# Fitting a nanobody to a DUF6953 family protein

A binder for this site has to cover oily side chains while accommodating the charges beside them. The target, a DUF6953 family protein from Mycobacteriales (possibly one domain of it), presents helices and adjoining loops where tryptophan, leucine and isoleucine mingle with acidic and basic residues. Burying nonpolar surface is generally favorable, but burying a charge without a partner is costly.

Target sequence: MSTTKEDIACWMIKQFDDQRTISQYAMVTRIKKTFGPEWVYKNENGNPAIHKGVLAEFRKLHNGSIVWDKSYRQWKDTRNKEN

Starting nanobody: QVQLVETGGGSVQAGDSLTLSCAASERISDFLAMGWYRQVPGKEREPVAALYWAADRTNYADSVEGRFTISRDNAKNTMYLRMSSLKPEDTAVYYCAAYWISSSGQREEYWGQGTQVTVSS

Predicted structure:
């Protein structure tokens, strides 16, 4: 059984169930620990980054409901959460 | 242990509608995704429709898009597949499935027993 880009992206969405904000650094750390280092890299500025295909799936899944904040390098979940 | 139970299968005529239900023993909002698969004897099980729970997003196989609708009712812990404009080629055993990712990154999948759908010309 192999983990797909969609699996990781959907799992990223689930990380916001208990947190409104997650930094890129924290998300990269969680992905690396949970799925392995092949899903993360250092970008051209030396910052931790998520596999581009995973990030593309993540953006499709949340469709703008999880907003990127450039200033703090973090995502903010703007969804109305259900219990 | 997670249990999934399909209901709503049966025999219908081409052009008819059916709705399948998949009742879960756990909260369906705890899964990463849920979906429907179907299998014709002698062939591999194929995906039909999926619901990515956290993002409330749906995917459909090309052969059913526009005819089938996946949905959910969290209060009843039930996922549905509304099948309209049924064709003989939709005849199959339909399975519901769900999965989550464990803390160690392992995909844990659960499957129902299946329900037969038969569509006559």
């Amino acid at each position: 059984m192999s983990t797909t880009k969609e699996d990781i992206a959907c799992w990223m969405i689930k990380q916001f169930d208990d947190q409104r904000t997650i930094s890129q650094y924290a998300m990269v750390t969680r992905i690396k620990k949970t799925f392995g280092p092949e899903w993360v890299y250092k970008n051209e500025n030396g910052n931790p980054a998520i596999h581009k295909g995973v990030l593309a799936e993540f953006r499709k899944l949340h469709n703008g409901s999880i907003v990127w904040d450039k200033s703090y390098r973090q995502w903010k979940d703007t969804r109305n959460k259900e219990n | 242990q997670v249990q999934l139970v399909e209901t709503g299968g049966g025999s219908v005529q081409a052009g008819d509608s059916l709705t399948l239900s998949c009742a879960a023993s756990e909260r369906i909002s705890d899964f990463l995704a849920m979906g429907w698969y179907r299998q014709v004897p002698g062939k591999e099980r194929e995906p039909v429709a999926a619901l990515y729970w956290a993002a409330d997003r749906t995917n459909y196989a090309d052969s059913v898009e526009g005819r089938f609708t996946i949905s959910r009712d969290n209060a009843k812990n039930t996922m549905y597949l509304r099948m309209s404009s049924l064709k003989p080629e939709d005849t199959a055993v339909y399975y519901c499935a769900a999965y989550w990712i464990s803390s160690s990154g392992q995909r844990e999948e659960y499957w129902g027993q299946g329900t037969q759908v038969t569509v006559s010309s």

No binding was measured: every structure and outcome here is a computed prediction. Residues are numbered sequentially along each chain, without an antibody numbering scheme. Substitutions are always in the binder, mostly in its recognition loops, CDR1 to CDR3. Each mutant is built on and compared with the reference, the best design so far. The first reference is the starting nanobody, which cannot be placed reliably on the target.

## 1. Positions 53, 55 and 109

The mutant with Trp53→Ile, Ala55→Leu and Glu109→Asp shows a predicted gain in affinity and becomes the reference. A defined complex emerges, with Leu55 in CDR2 against target Ile13 and Leu61, a natural hydrophobic match. Asp109 in CDR3 meets target Met1, while Ile53 makes no lasting contact. Which substitution matters most is unresolved.

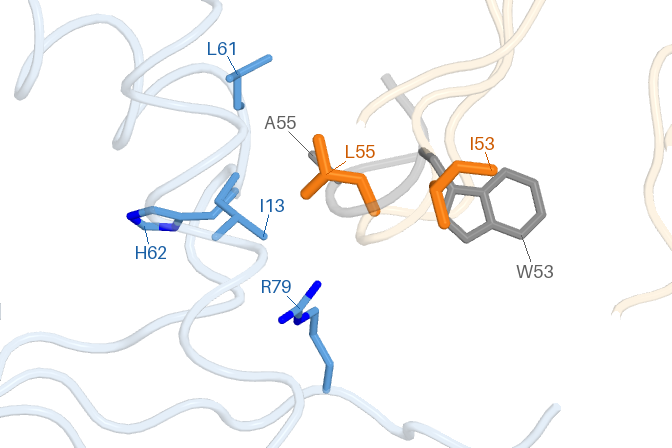
Ala55→Leu and Trp53→Ile near target Ile13, Leu61, His62 and Arg79, with old side chains gray, new ones orange and target residues blue. In every panel, a dashed line is a polar contact in that particular model; the text goes by what most predictions agree on, which may be fewer bonds.

## 2. Positions 33 and 102

Ala33→Ile with Ser102→Thr is predicted to improve on the reference, and both are kept. In CDR1, Ile33 brushes target Cys10, where alanine had no stable contact. Thr102 grazes target Thr34 as serine did. Elsewhere, binder Tyr52 settles against target Leu61 and binder Tyr99 against target Asp7, so the benefit may be indirect.

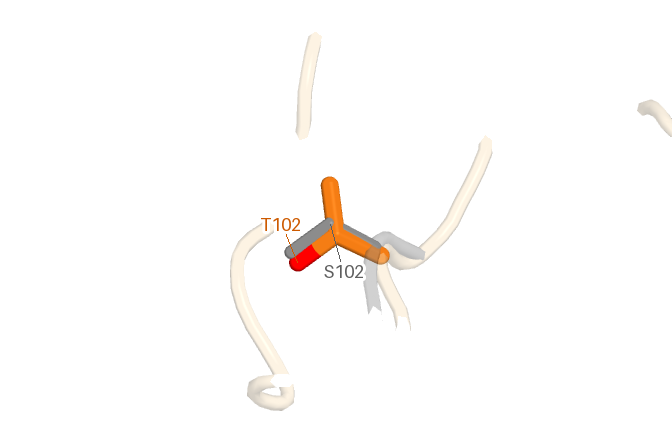
Ser102→Thr, with no target residue close enough to draw.

## 3. Positions 57 and 99

After Arg57→Tyr and Tyr99→Asn, the binder is predicted to bind far more loosely, and the reference stands. Arg57 in CDR2 had hydrogen-bonded to the backbone of target Leu61, while Tyr99 in CDR3 lay against target Asp7 and hydrogen-bonded to it. The mutant has no dependable placement, perhaps because both attachments are disturbed together.

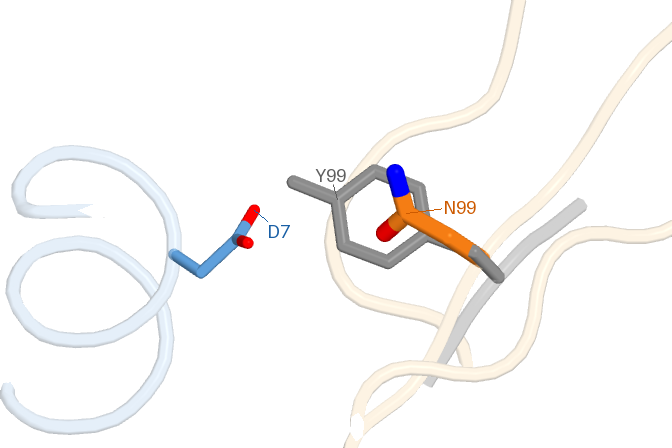
Tyr99→Asn beside target Asp7.

## 4. Position 55

The predicted affinity with Leu55→Ala trails that of the reference, so leucine stays. Alanine still touches target Leu61 but no longer reaches target Ile13. In this background, the lost hydrophobic coverage plausibly explains the decline.

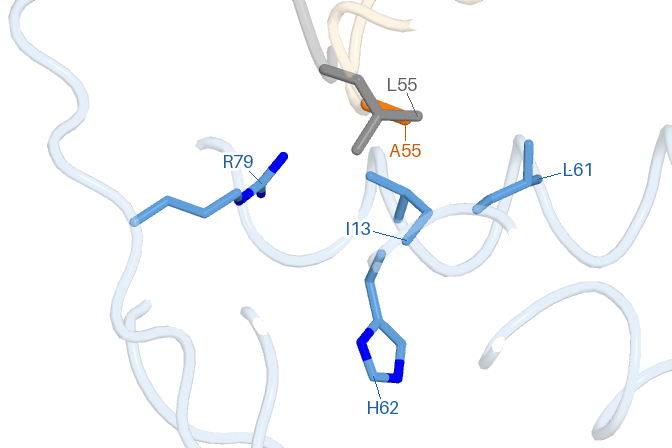
Leu55→Ala near target Ile13, Leu61, His62 and Arg79.

## 5. Positions 55, 57 and 108

Combining Leu55→Ala, Arg57→Tyr and Glu108→Leu brings a predicted loss in affinity, and none is kept. Position 55 again loses target Ile13, and Tyr57 trades arginine's hydrogen bond for packing against target Leu61. Position 108 stays uninvolved with either side chain. Binder Leu32 also leaves target Lys14, and binder Gly105 loses its backbone hydrogen bond to target Thr3.

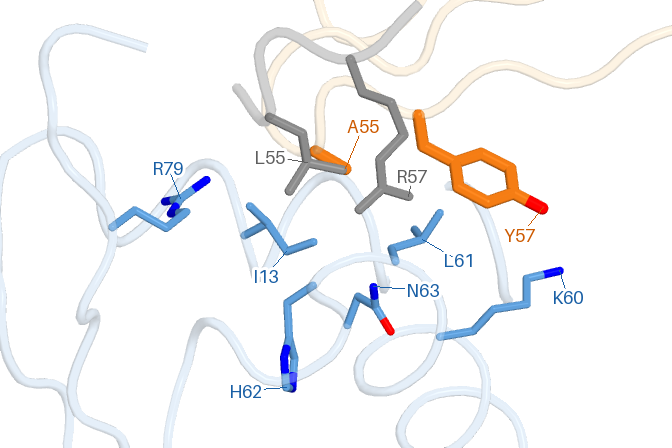
Leu55→Ala and Arg57→Tyr near target Ile13, Lys60, Leu61 and Arg79.

## 6. Position 100

Trp100→Arg is a computed step back from the reference and is dropped. Neither side chain at this CDR3 position engages the target consistently, so the contacts do not explain the result.

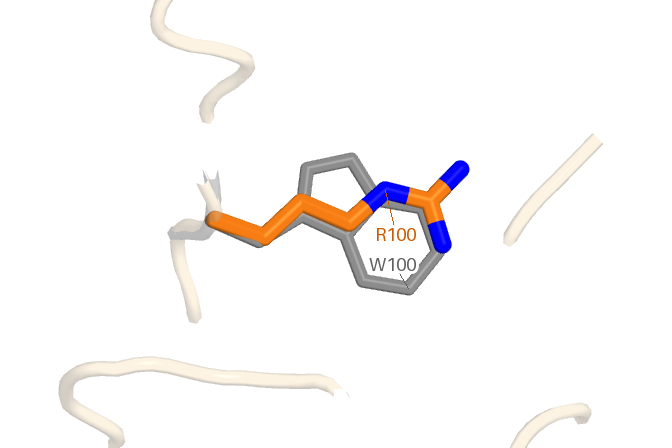
Trp100→Arg, with no target residue near enough to appear.

## 7. Positions 30, 104 and 109

After Asp30→Asn, Ser104→Asp and Asp109→Tyr, the binder is expected to bind about as before, and the reference is retained. Binder positions 30 and 104 still only skim target Lys14 and Thr34, respectively, while Tyr109 gives up a faint contact with target Met1.

Binder Leu32 gains contact with target Asp7, binder Arg57 nestles against target Leu61, and binder Tyr99 hydrogen-bonds to target Ser2. The bond from binder Gly105 to target Thr3 disappears. These shifts may roughly cancel.

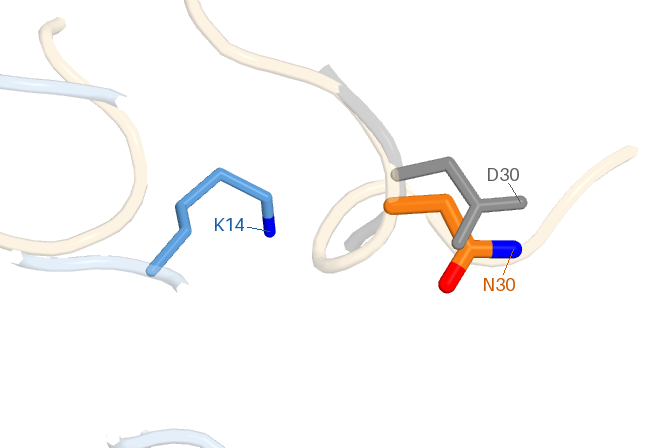
Asp30→Asn beside target Lys14.

## 8. Positions 31, 32 and 103

The modelled affinity with Phe31→Tyr, Leu32→Ile and Ser103→Pro falls far below that of the reference. The complex becomes uncertain, and the mutant is discarded. Phe31 and Ser103 had only glancing contacts with target Lys14 and Thr34, whereas Leu32 rested on target Cys10, Trp11 and Lys14. Isoleucine branches closer to the backbone and may fit that patch poorly, though proline could also distort CDR3.

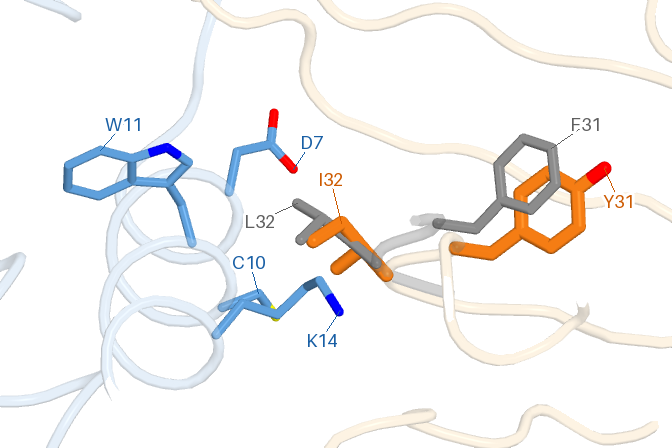
Leu32→Ile and Phe31→Tyr near target Asp7, Cys10, Trp11 and Lys14.

## 9. Positions 99 and 103

The mutant with Tyr99→Asn and Ser103→Pro shows a predicted loss in affinity and is set aside. Asn99 keeps neither tyrosine's packing nor its hydrogen bond with target Asp7, while Pro103 still grazes target Thr34. Binder Ile33 and Arg107 gain packing against target Cys10 and Asp7, respectively, apparently without compensating.

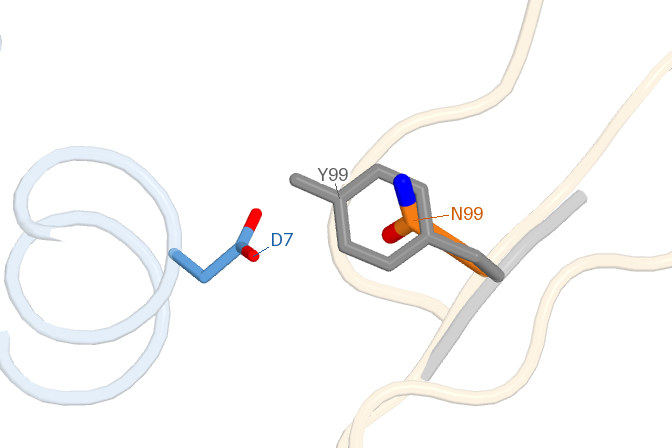
Tyr99→Asn and target Asp7.

## 10. Position 57

Arg57→Phe is a predicted regression, so arginine stays. Phenylalanine's ring cannot donate the hydrogen bond to the backbone of target Leu61, and it finds no persistent contact in exchange. That uncompensated loss is the likely cost.

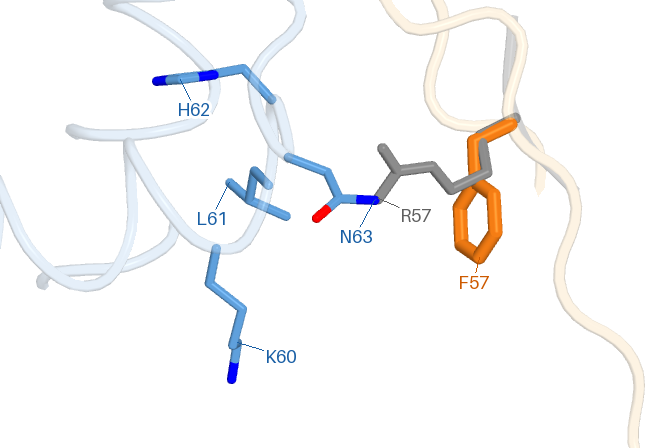
Arg57→Phe near target Lys60, Leu61, His62 and Asn63.

## 11. Positions 53, 54, 103 and 106

After Ile53→Trp, Ala54→Phe, Ser103→Lys and Gln106→Lys, the binder is expected to bind much more weakly. It has no reliable position on the target, and the reference stands. Ala54 had fitted against target Ile13 and Lys14, its backbone hydrogen-bonded to target Arg79, so phenylalanine may be too bulky there. The other substitutions could contribute, although Ile53 had no regular contact, Ser103 only brushed target Thr34, and Gln106 only brushed target Met1 and Thr3.

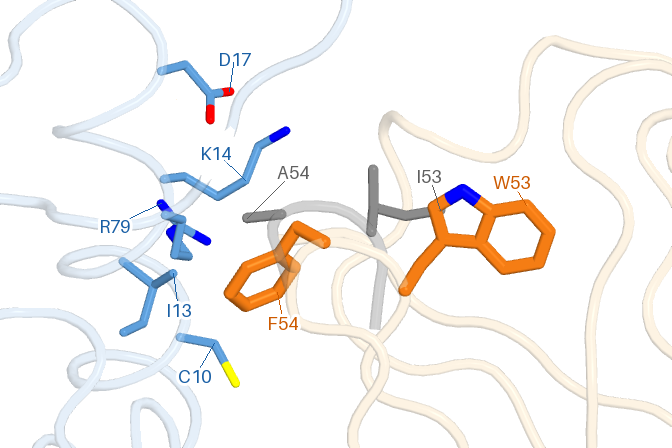
Ala54→Phe and Ile53→Trp near target Cys10, Ile13, Lys14 and Arg79.

## 12. Positions 55 and 99

The predicted affinity with Leu55→Ala and Tyr99→Asn exceeds that of the reference, and both are carried forward. Ala55 keeps target Leu61 but loses Ile13. Asn99 gives up tyrosine's packing, yet this time hydrogen-bonds to target Asp7, as its amide is well suited to do. Binder Tyr52 gains packing against target Glu6, while binder Leu32 leaves target Lys14.

Both substitutions appeared in poorer mutants earlier, Leu55→Ala even on its own. Together, the smaller side chains may let the binder seat differently.

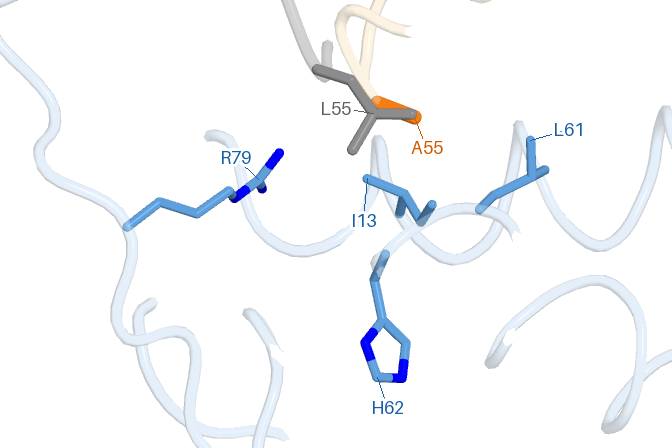
Leu55→Ala near target Ile13, Leu61, His62 and Arg79.

## 13. Position 52

Tyr52→Asp brings a large predicted loss in affinity and is not kept. This CDR2 tyrosine had covered target Glu6, Cys10 and Leu61 and hydrogen-bonded to Glu6. Aspartate removes the ring and would put a negative charge near that glutamate, which probably explains why no credible complex remains.

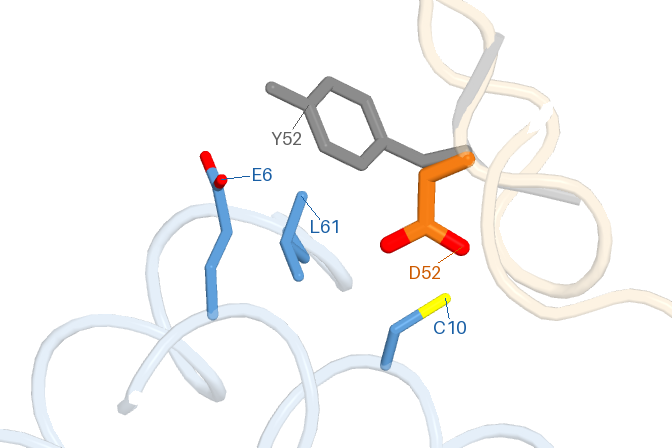
Tyr52→Asp laid onto the earlier design's pose, near target Glu6, Cys10 and Leu61.

## 14. Positions 105 and 107

Gly105→Asp with Arg107→His is predicted to fall far behind the reference, which stands. The mutant cannot be placed with confidence. Arg107 had formed a salt bridge with target Asp7, which a shorter, mostly neutral histidine would struggle to replace. Gly105 had lightly touched target Thr3, Thr34 and Phe35, where aspartate might crowd the loop. Either change could be responsible.

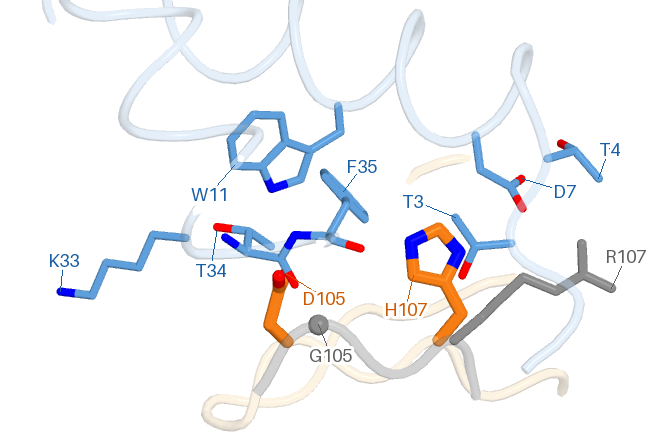
Arg107→His and Gly105→Asp laid onto the earlier design's pose, near target Thr3, Asp7, Thr34 and Phe35.

## 15. Position 101

After Ile101→Val, the binder is predicted to bind more tightly, and this mutant becomes the reference. Valine keeps target Phe35 but loses Trp11. Binder Gly105 gains a backbone-to-backbone hydrogen bond with target Thr34, and binder Arg107 now lies against target Asp7. In this background, the shorter side chain may let CDR3 settle closer.

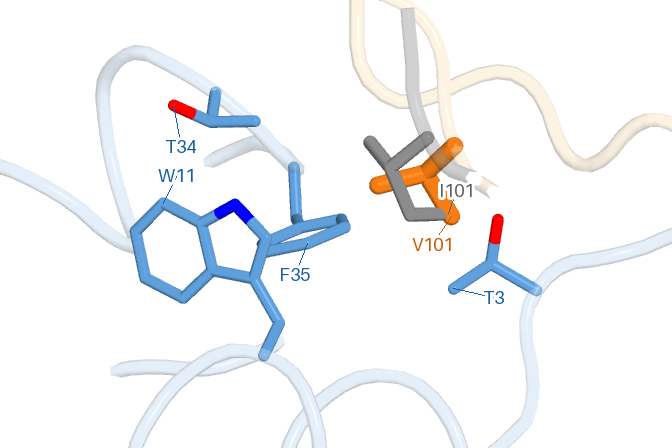
Ile101→Val near target Thr3, Trp11, Thr34 and Phe35.

## 16. Positions 57, 100, 101 and 108

The predicted affinity with Arg57→Tyr, Trp100→Arg, Val101→Ile and Glu108→Leu surpasses that of the reference, and all are kept. Tyr57 lies against target Lys60 and Leu61, replacing arginine's hydrogen bonds to their backbone. Ile101 regains target Trp11 alongside Phe35, while positions 100 and 108 still have no sustained contact.

Binder Tyr52 loses its hydrogen bond to target Glu6, and binder Gly105 loses those to target Thr3 and Thr34. Added nonpolar packing may outweigh these losses, but no single substitution can be credited.

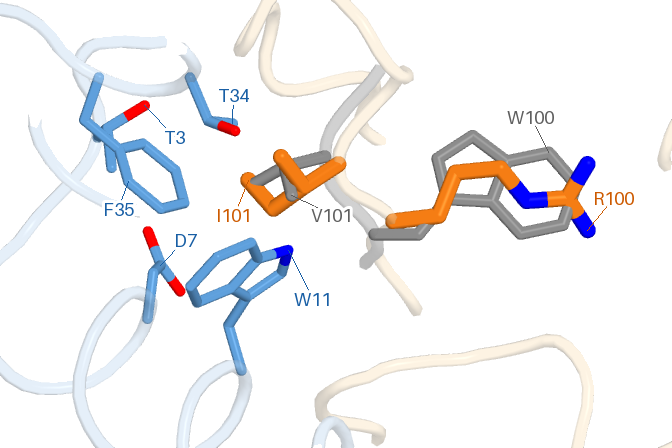
Val101→Ile and Trp100→Arg, with target Thr3, Asp7, Trp11, Thr34 and Phe35.

## What this target wants from a binder

Mutant 16 is the best design overall, with a confidently modelled interface and a predicted affinity far above that of the starting nanobody.

Final nanobody: QVQLVETGGGSVQAGDSLTLSCAASERISDFLIMGWYRQVPGKEREPVAALYIAADYTNYADSVEGRFTISRDNAKNTMYLRMSSLKPEDTAVYYCAANRITSSGQRLDYWGQGTQVTVSS

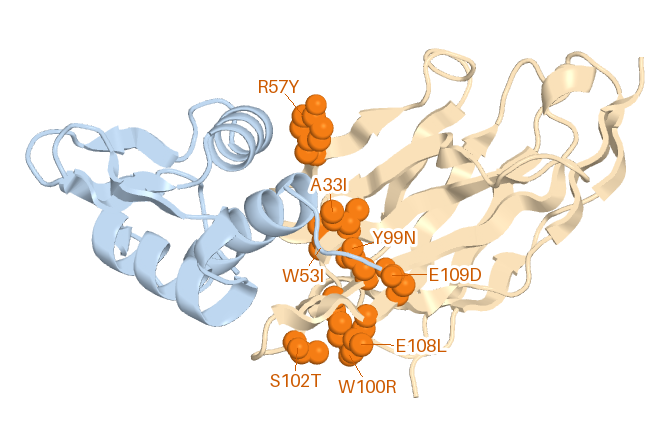
The final complex, with the target pale blue, the binder pale orange and side chains that differ from the start as orange spheres.

The predictions favor nonpolar coverage of the target's helical face. Binder Leu32 and Ile33 cover target Asp7 and Cys10, with Leu32 also reaching Trp11. Binder Tyr52 spans target Glu6, Cys10 and Leu61, and an aliphatic residue at binder position 101 meets target Phe35. Small binder residues, Ala54 and Ala55, fit against target Ile13, with Ala55 also touching Leu61. Binder position 57 can serve the target's Lys60–Leu61 stretch through arginine's hydrogen bonds or, in the final background, tyrosine's packing.

The predictions also favor polar partners for target Asp7: a hydrogen-bond donor at binder position 99 and a salt bridge from binder Arg107. The backbones of binder Ser29 and Ala54 add hydrogen bonds to target Lys14 and Arg79, respectively.

In the binder, the predictions argue against aspartate at 52 and phenylalanine at 57. Bulk at 54, isoleucine at 32, proline at 103, aspartate at 105 and histidine at 107 are suspect, though each appears only in combination. Preferences at 55, 57 and 99 seem to depend on the rest of the sequence, so a substitution is best judged alongside those that accompany it.